# Side-chain swaps in a nanobody against a DUF7417 domain-containing protein

The surface that this nanobody covered on the DUF7417 domain-containing protein was mostly helical, with a few loop residues completing the site. It mixed acidic side chains with aliphatic and aromatic ones, and its glycines left stretches of backbone open to approach. All structures and binding effects described here were computed, not measured.

Target sequence: MTDSIEADEAPPKRHMTTLEACLICEGEKEADEATVLEAWAYLIRTGVVWSLQGFYGRTAADLIEGGTISRDGKVLV

Starting nanobody (VHH) sequence: QVQLVESGGGLVQPGGSLRLSCVDSRSSGIIIASNWYRQAPGKERELVAALYFSGRTNYADSVKGRFTISRDNAKNTVYLQMRDLKPEDTAVYYCNLRRAQLSSDGPWGQGTQVTVSS

Residues are numbered sequentially along each chain, not by an antibody scheme. At the start, the binder's CDR1 loop laid Ile30 against target Glu33, Val36 and Leu37, and Ile32 against target Thr59 and Leu63. CDR2 covered the region around target Gly66, while CDR3 reached target Ile24, Trp40, Phe55 and Asp62. Each design was made from, and compared with, the best sequence up to that point, called the parent sequence.

## Arg99 to Lys, Gln101 to Leu and Leu102 to Phe

Swapping Arg99 to Lys, Gln101 to Leu and Leu102 to Phe in CDR3 made binding far less likely, by the model. Gln101 had hydrogen-bonded to the backbone of target Ile24, which a leucine side chain cannot do, while the other two had only grazed the target. The design could not be placed reliably, and no single swap could be blamed.

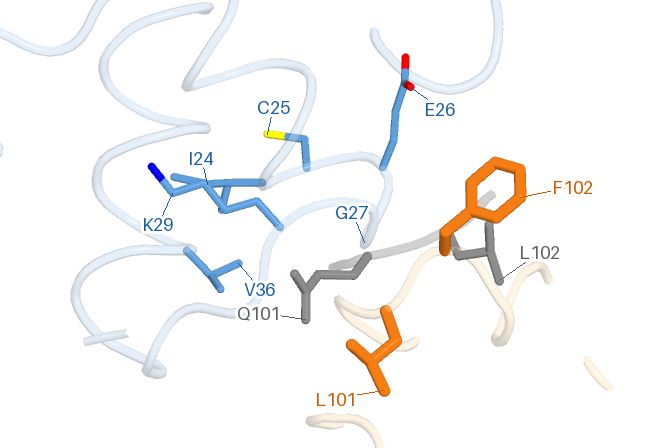
Gln101 to Leu and Leu102 to Phe overlaid on the parent pose near target Ile24, Cys25 and Val36, with old side chains gray, new ones orange and target residues blue. The close-ups each come from a single predicted structure, whose polar contacts are dashed; the discussion ignores those that don't recur across predictions.

## Gln101 to Thr

Changing Gln101 to Thr left predicted affinity about the same. The shorter side chain gave up target Ile24 and Val36 and settled against Cys25, while binder Leu102 gained contact with target Glu26 and Phe55. These gains may have offset the losses, and the parent sequence was retained.

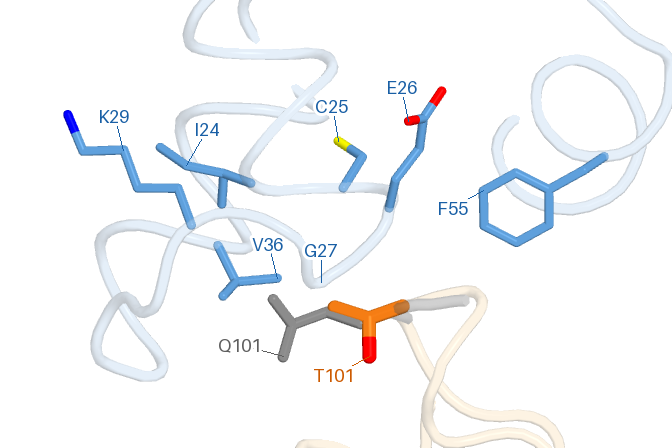
Gln101 to Thr beside target Ile24, Cys25 and Val36.

## Tyr52 to Ile

The CDR2 swap of Tyr52 to Ile was computed to be strongly unfavorable. Tyrosine had rested on target Gly66, and with isoleucine no dependable binding arrangement emerged. Glycine exposes flat backbone that an aromatic ring can lie against, and a branched side chain probably fitted it poorly.

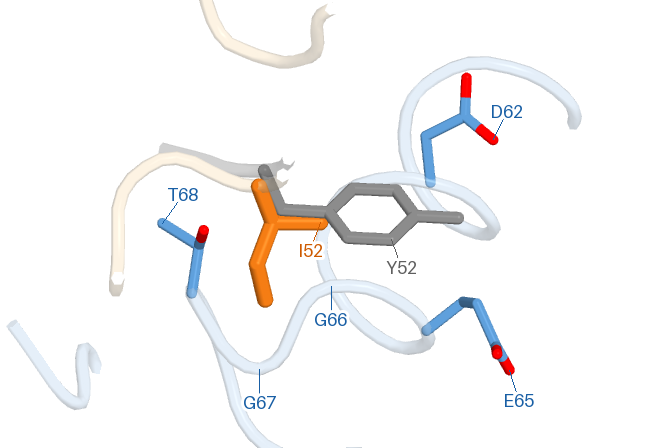
Tyr52 to Ile overlaid on the parent pose near target Asp62, Glu65 and Gly66.

## Tyr52 to Ala

With Tyr52 changed to Ala, predicted affinity was lower. Alanine still touched target Gly66, but a methyl group covers much less surface than a ring. The milder penalty than with isoleucine suggested that a small residue here was less disruptive than an ill-shaped one.

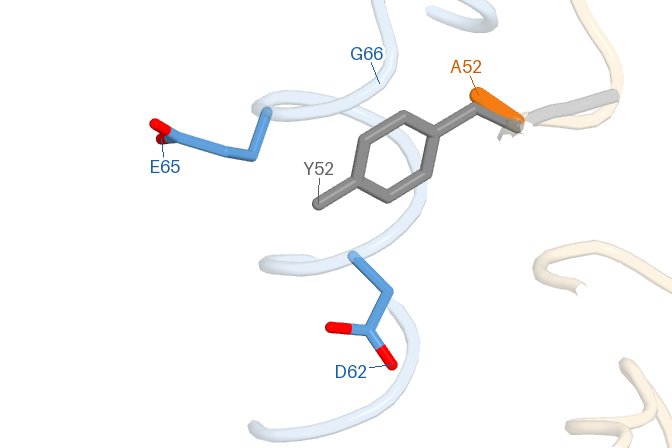
Tyr52 to Ala facing target Asp62, Glu65 and Gly66.

## Arg56 to Lys

Swapping Arg56 to Lys in CDR2 was computed to be neutral and was not kept. Like arginine, lysine hydrogen-bonded to the backbone of target Glu65 and lay against Gly66, so either long, basic side chain seemed adequate.

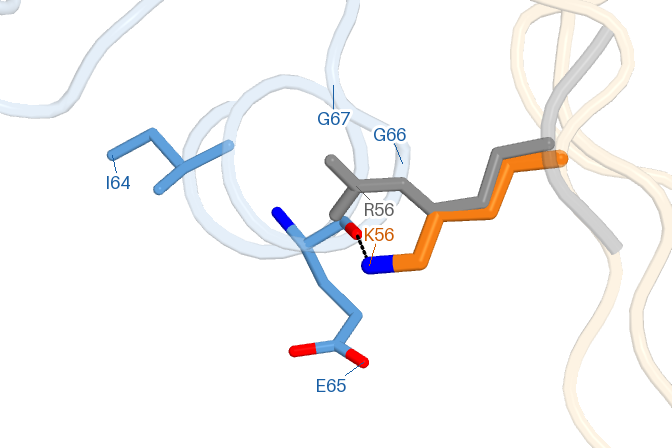
Arg56 to Lys alongside target Ile64 through Gly67.

## Ser103 to Asn

The Ser103 to Asn design performed like the parent sequence in silico and was set aside. Serine had sat against target Phe55, whereas asparagine only skimmed Glu26 and Gly27. Its CDR3 neighbors Gln101 and Leu102 picked up contacts with target Cys25 and Glu26, respectively, perhaps compensating.

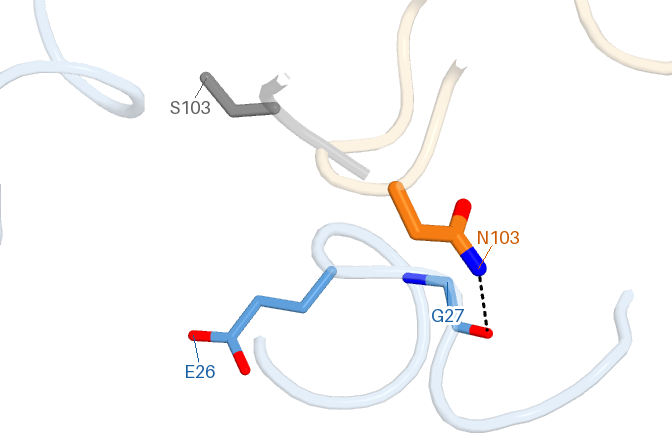
Ser103 to Asn near target Glu26 and Gly27, with the old binder overlaid on the new pose.

## Asn58 to Pro

Changing binder Asn58 to Pro made binding neither more nor less likely, by the model. This CDR2 asparagine had only brushed target Glu65, and proline made no lasting contact, so there was apparently little to lose. The starting nanobody remained the parent sequence.

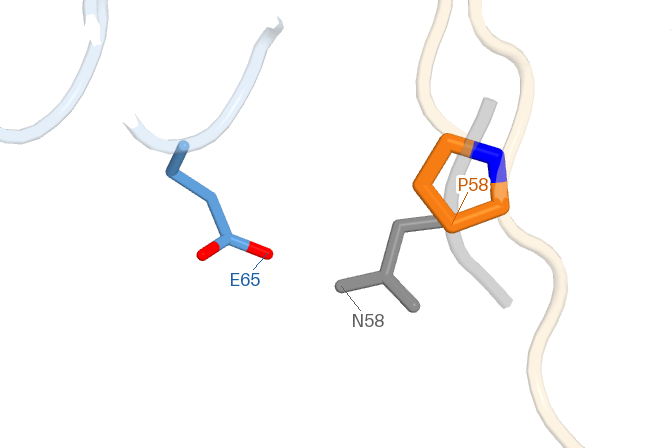
Asn58 to Pro near target Glu65.

## Leu102 to Arg

The swap of Leu102 to Arg was predicted to strengthen binding. Leucine had scarcely reached target Cys25. Arginine formed a main-chain hydrogen bond with that residue's backbone, lay along target Glu26 and Phe55, and made a salt bridge with Glu26.

Arginine offers both a hydrocarbon stem and a positive tip. Since leucine had reached Glu26 and Phe55 in earlier designs without a net gain, the charge pairing was a plausible source of the benefit. This design became the parent sequence.

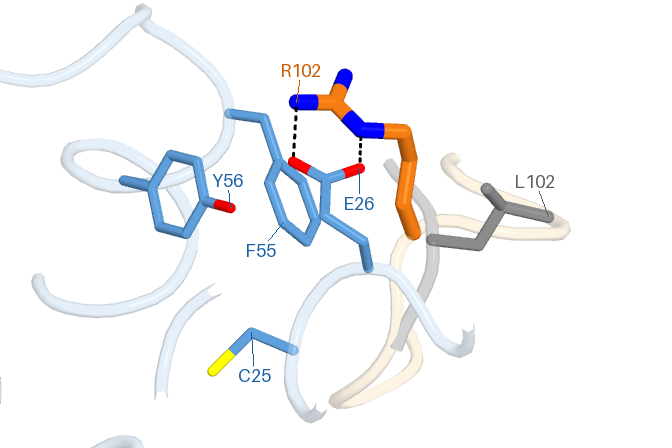
Leu102 to Arg among target Cys25, Glu26, Phe55 and Tyr56.

## Ser54 to Ala

Predicted affinity held steady when Ser54 was swapped to Ala in CDR2. Serine's hydrogen bond to the backbone of target Gly66 and its contact with Gly67 gave way to glancing touches. Such a bond may be worth little when water can replace it. The swap was not adopted from this design.

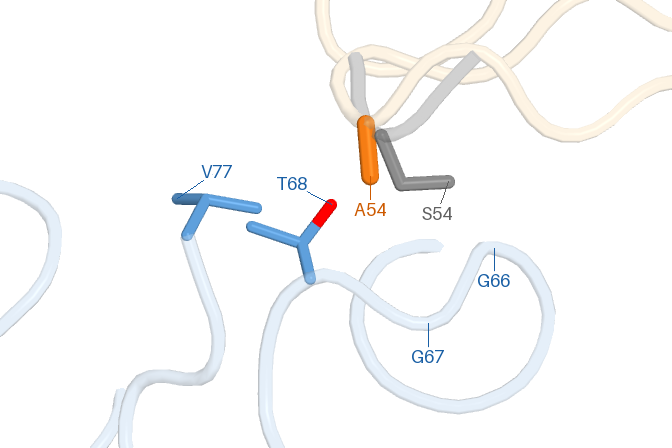
Ser54 to Ala beside target Gly66, Gly67, Thr68 and Val77.

## Gln101 to Tyr

The Gln101 to Tyr design underperformed in silico. Glutamine had bonded to the backbone of target Ile24 and nestled among Cys25, Gly27 and Val36, but tyrosine kept only Gly27. Threonine had earlier lost the same bond without penalty, so the ring's bulk was the likelier problem.

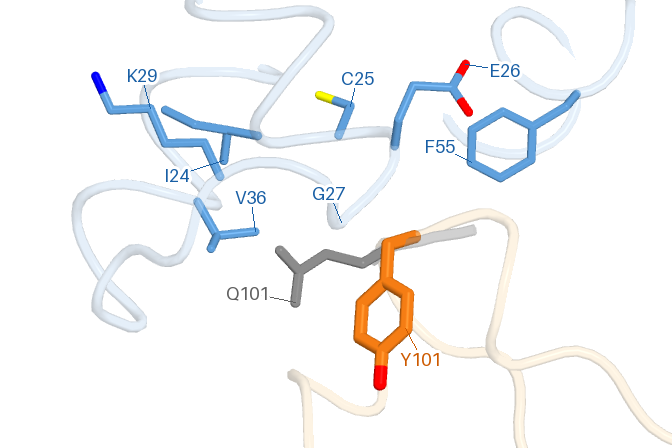
Gln101 to Tyr near target Ile24, Cys25, Gly27 and Val36.

## Ile30 to Leu

Swapping Ile30 to Leu had no clear effect on predicted binding, and the parent sequence stood. The side chain stayed on target Glu33 and traded Val36 for Leu37, apparently an even exchange of hydrophobic contact.

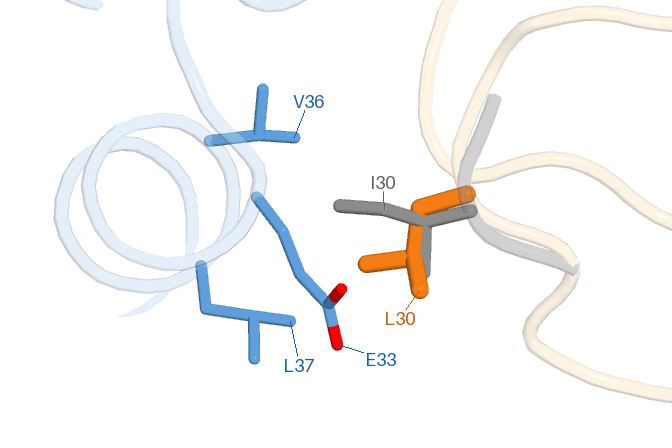
Ile30 to Leu against target Glu33, Val36 and Leu37.

## Ile30 to Leu, Ser54 to Ala and Asn58 to Lys

Combining Ile30 to Leu, Ser54 to Ala and Asn58 to Lys gave higher predicted affinity. Leu30 and Ala54 sat as they had individually, while Lys58 turned a marginal contact with target Glu65 into a salt bridge.

The first two swaps had each been neutral, which pointed toward the new charge pair. However, Lys58 was never tested alone, so a joint effect remained possible. All three swaps entered the parent sequence.

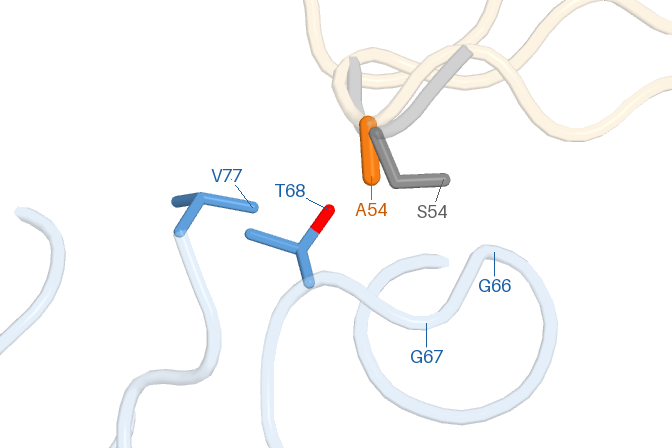
Ser54 to Ala in the combined design, near target Gly66, Gly67, Thr68 and Val77.

## Ser104 to Leu

The Ser104 to Leu design outperformed the parent sequence in silico and replaced it. Neither residue stayed in contact with the target, so direct contacts did not explain the gain.

Elsewhere in CDR3, Ala100 settled onto target Trp40 and Ser103 hydrogen-bonded to the backbone of target Glu26, while Gln101 let go of target Ile24, Cys25 and Val36. Leucine may therefore have acted through the shape of the loop.

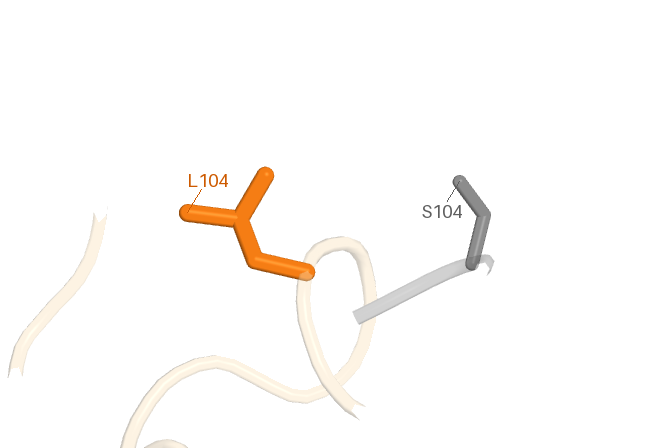
Ser104 to Leu, with the old binder overlaid on the new pose and no target residue near enough to draw.

## Leu30 to Gly, Lys58 to Asn and Ala100 to Ser

Together, Leu30 to Gly, Lys58 to Asn and Ala100 to Ser were predicted to weaken binding greatly. No trustworthy complex emerged. The swaps removed the side chain covering target Glu33, Val36 and Leu37, took away the charge paired with Glu65, and added a hydroxyl where alanine had met Trp40. Any of these could have contributed.

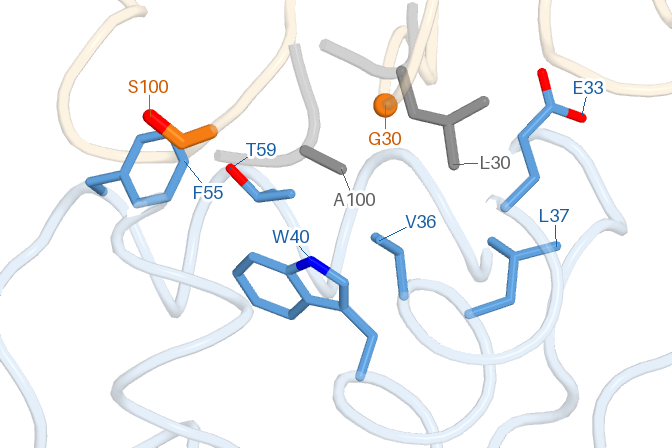
Ala100 to Ser and Leu30 to Gly overlaid on the parent pose near target Val36, Leu37 and Trp40.

## Leu30 to Asn, Tyr52 to Gln and Ala100 to Ile

Predicted affinity was far lower with Leu30 to Asn, Tyr52 to Gln and Ala100 to Ile. The binder's placement became uncertain, leaving only the old contacts as clues. Polar amides replaced the leucine on target Val36 and Leu37 and the ring on target Glu65 and Gly66, while isoleucine may have crowded target Trp40. These effects could not be separated.

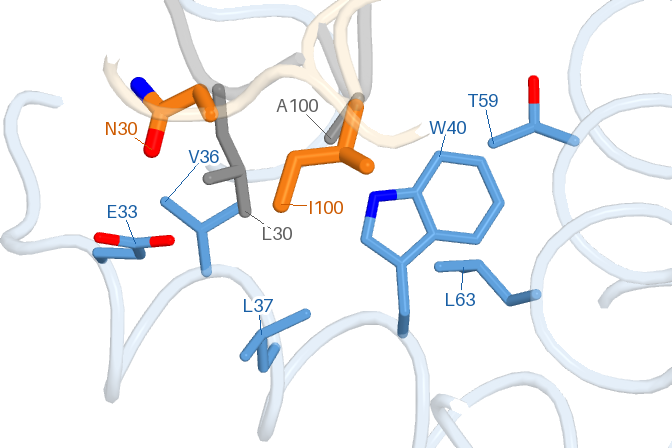
Ala100 to Ile and Leu30 to Asn near target Val36, Leu37, Trp40 and Thr59.

## Ala33 to Val

The CDR1 swap of Ala33 to Val was computed to make little difference and was dropped. Valine pressed against target Asp62, which alanine had hardly reached. A nonpolar group may gain little beside a carboxylate, even when the fit is closer.

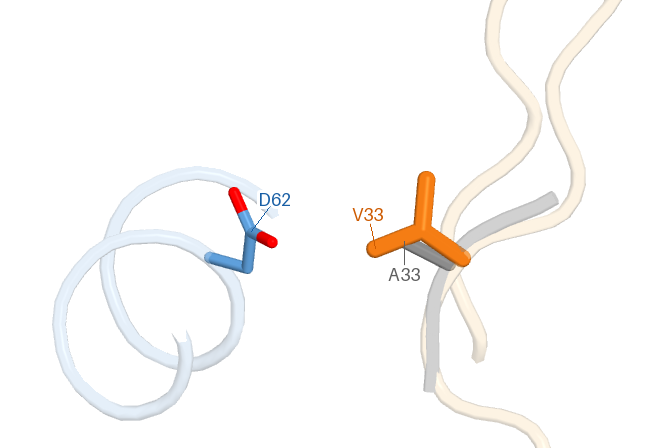
Ala33 to Val next to target Asp62.

## Ala54 to Ser, Gln101 to Thr and Arg102 to Leu

A design carrying Ala54 to Ser, Gln101 to Thr and Arg102 to Leu was less likely to bind, by the model. Ser54 regained its bond to target Gly66, while Thr101 made only light contacts. Leu102 preserved the backbone bond to target Cys25 and still lay on Glu26 and Phe55, but lost the salt bridge and the contact with Gln53.

Exchanging the same residues at binder positions 54 and 101 had been neutral before, so losing arginine was the likeliest cause, though this design did not isolate it.

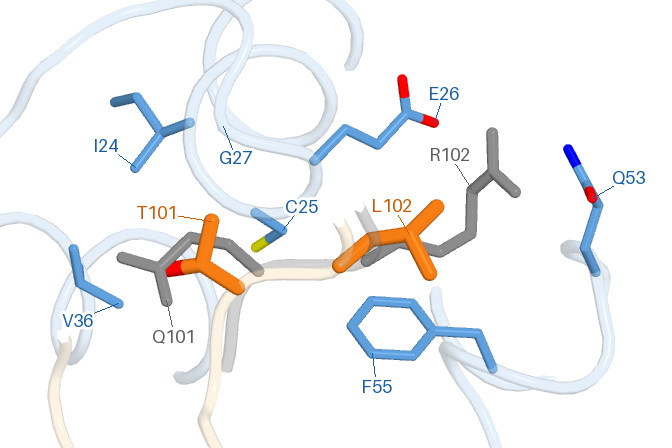
Arg102 to Leu and Gln101 to Thr near target Cys25, Glu26, Gln53 and Phe55.

## Arg98 to Asn

Swapping Arg98 to Asn in CDR3 was computed to be unfavorable. Arginine had made a salt bridge with target Asp62 and a hydrogen bond to Thr59, despite lying near the positive target Arg58. Asparagine managed only a hydrogen bond to Asp62, and binder Ile32 lost contact with target Thr59. Arginine's attractions apparently outweighed the nearby repulsion.

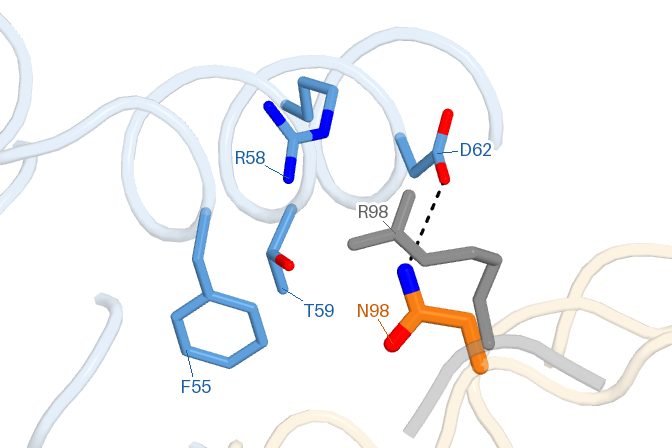
Arg98 to Asn facing target Phe55, Arg58, Thr59 and Asp62.

## Ser28 to Ile

Changing Ser28 to Ile in CDR1 left predicted affinity essentially unchanged, and the swap was not kept. Neither side chain engaged the target consistently, so the added hydrophobic surface probably had nothing to cover.

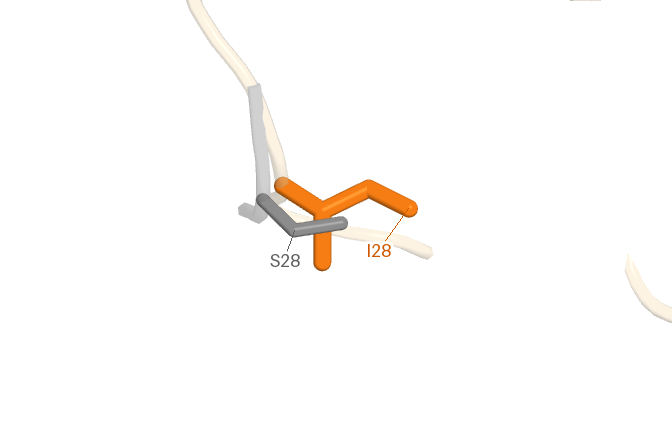
Ser28 to Ile, with no target residue near enough to draw.

## The best design and what the target favored

The best design carried Ile30 to Leu, Ser54 to Ala, Asn58 to Lys, Leu102 to Arg and Ser104 to Leu. It far outperformed the starting nanobody in silico, and its interface was predicted with confidence.

Final sequence: QVQLVESGGGLVQPGGSLRLSCVDSRSSGLIIASNWYRQAPGKERELVAALYFAGRTKYADSVKGRFTISRDNAKNTVYLQMRDLKPEDTAVYYCNLRRAQRSLDGPWGQGTQVTVSS

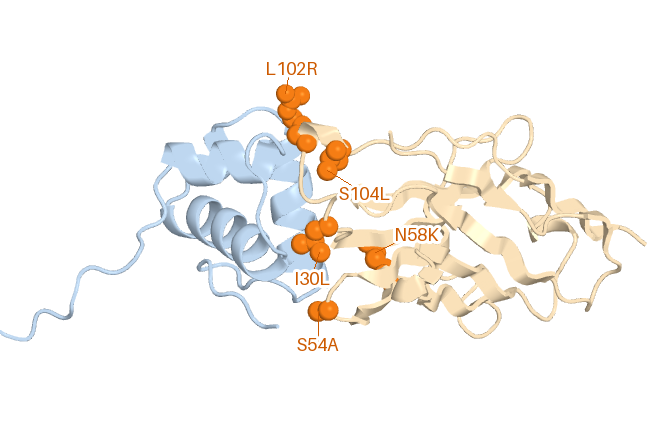
The whole final complex, with the target pale blue, the binder pale orange and side chains that differ from the start as orange spheres.

The predictions favored long, positive binder side chains opposite the target's acidic residues: Arg98 at Asp62, Arg102 at Glu26 and, on less direct evidence, Lys58 at Glu65. At binder position 56, arginine and lysine served equally against the target backbone.

They also favored the ring of binder Tyr52 over target Gly66. Combined swaps suggested keeping an aliphatic residue at position 30 for target Val36 and Leu37, and a small alanine at 100 for target Trp40. Binder Ile32 and Phe53 supplied further nonpolar contact but were never varied, and Leu104 helped without steadily touching the target.

Modest changes at binder positions 28, 33, 54 and 103 were tolerated where tested. The changes to avoid, by these predictions, were removing the ring at 52, giving up the charge at 98 or 102, placing a bulky aromatic at 101, and combining glycine or polar swaps across the hydrophobic contacts.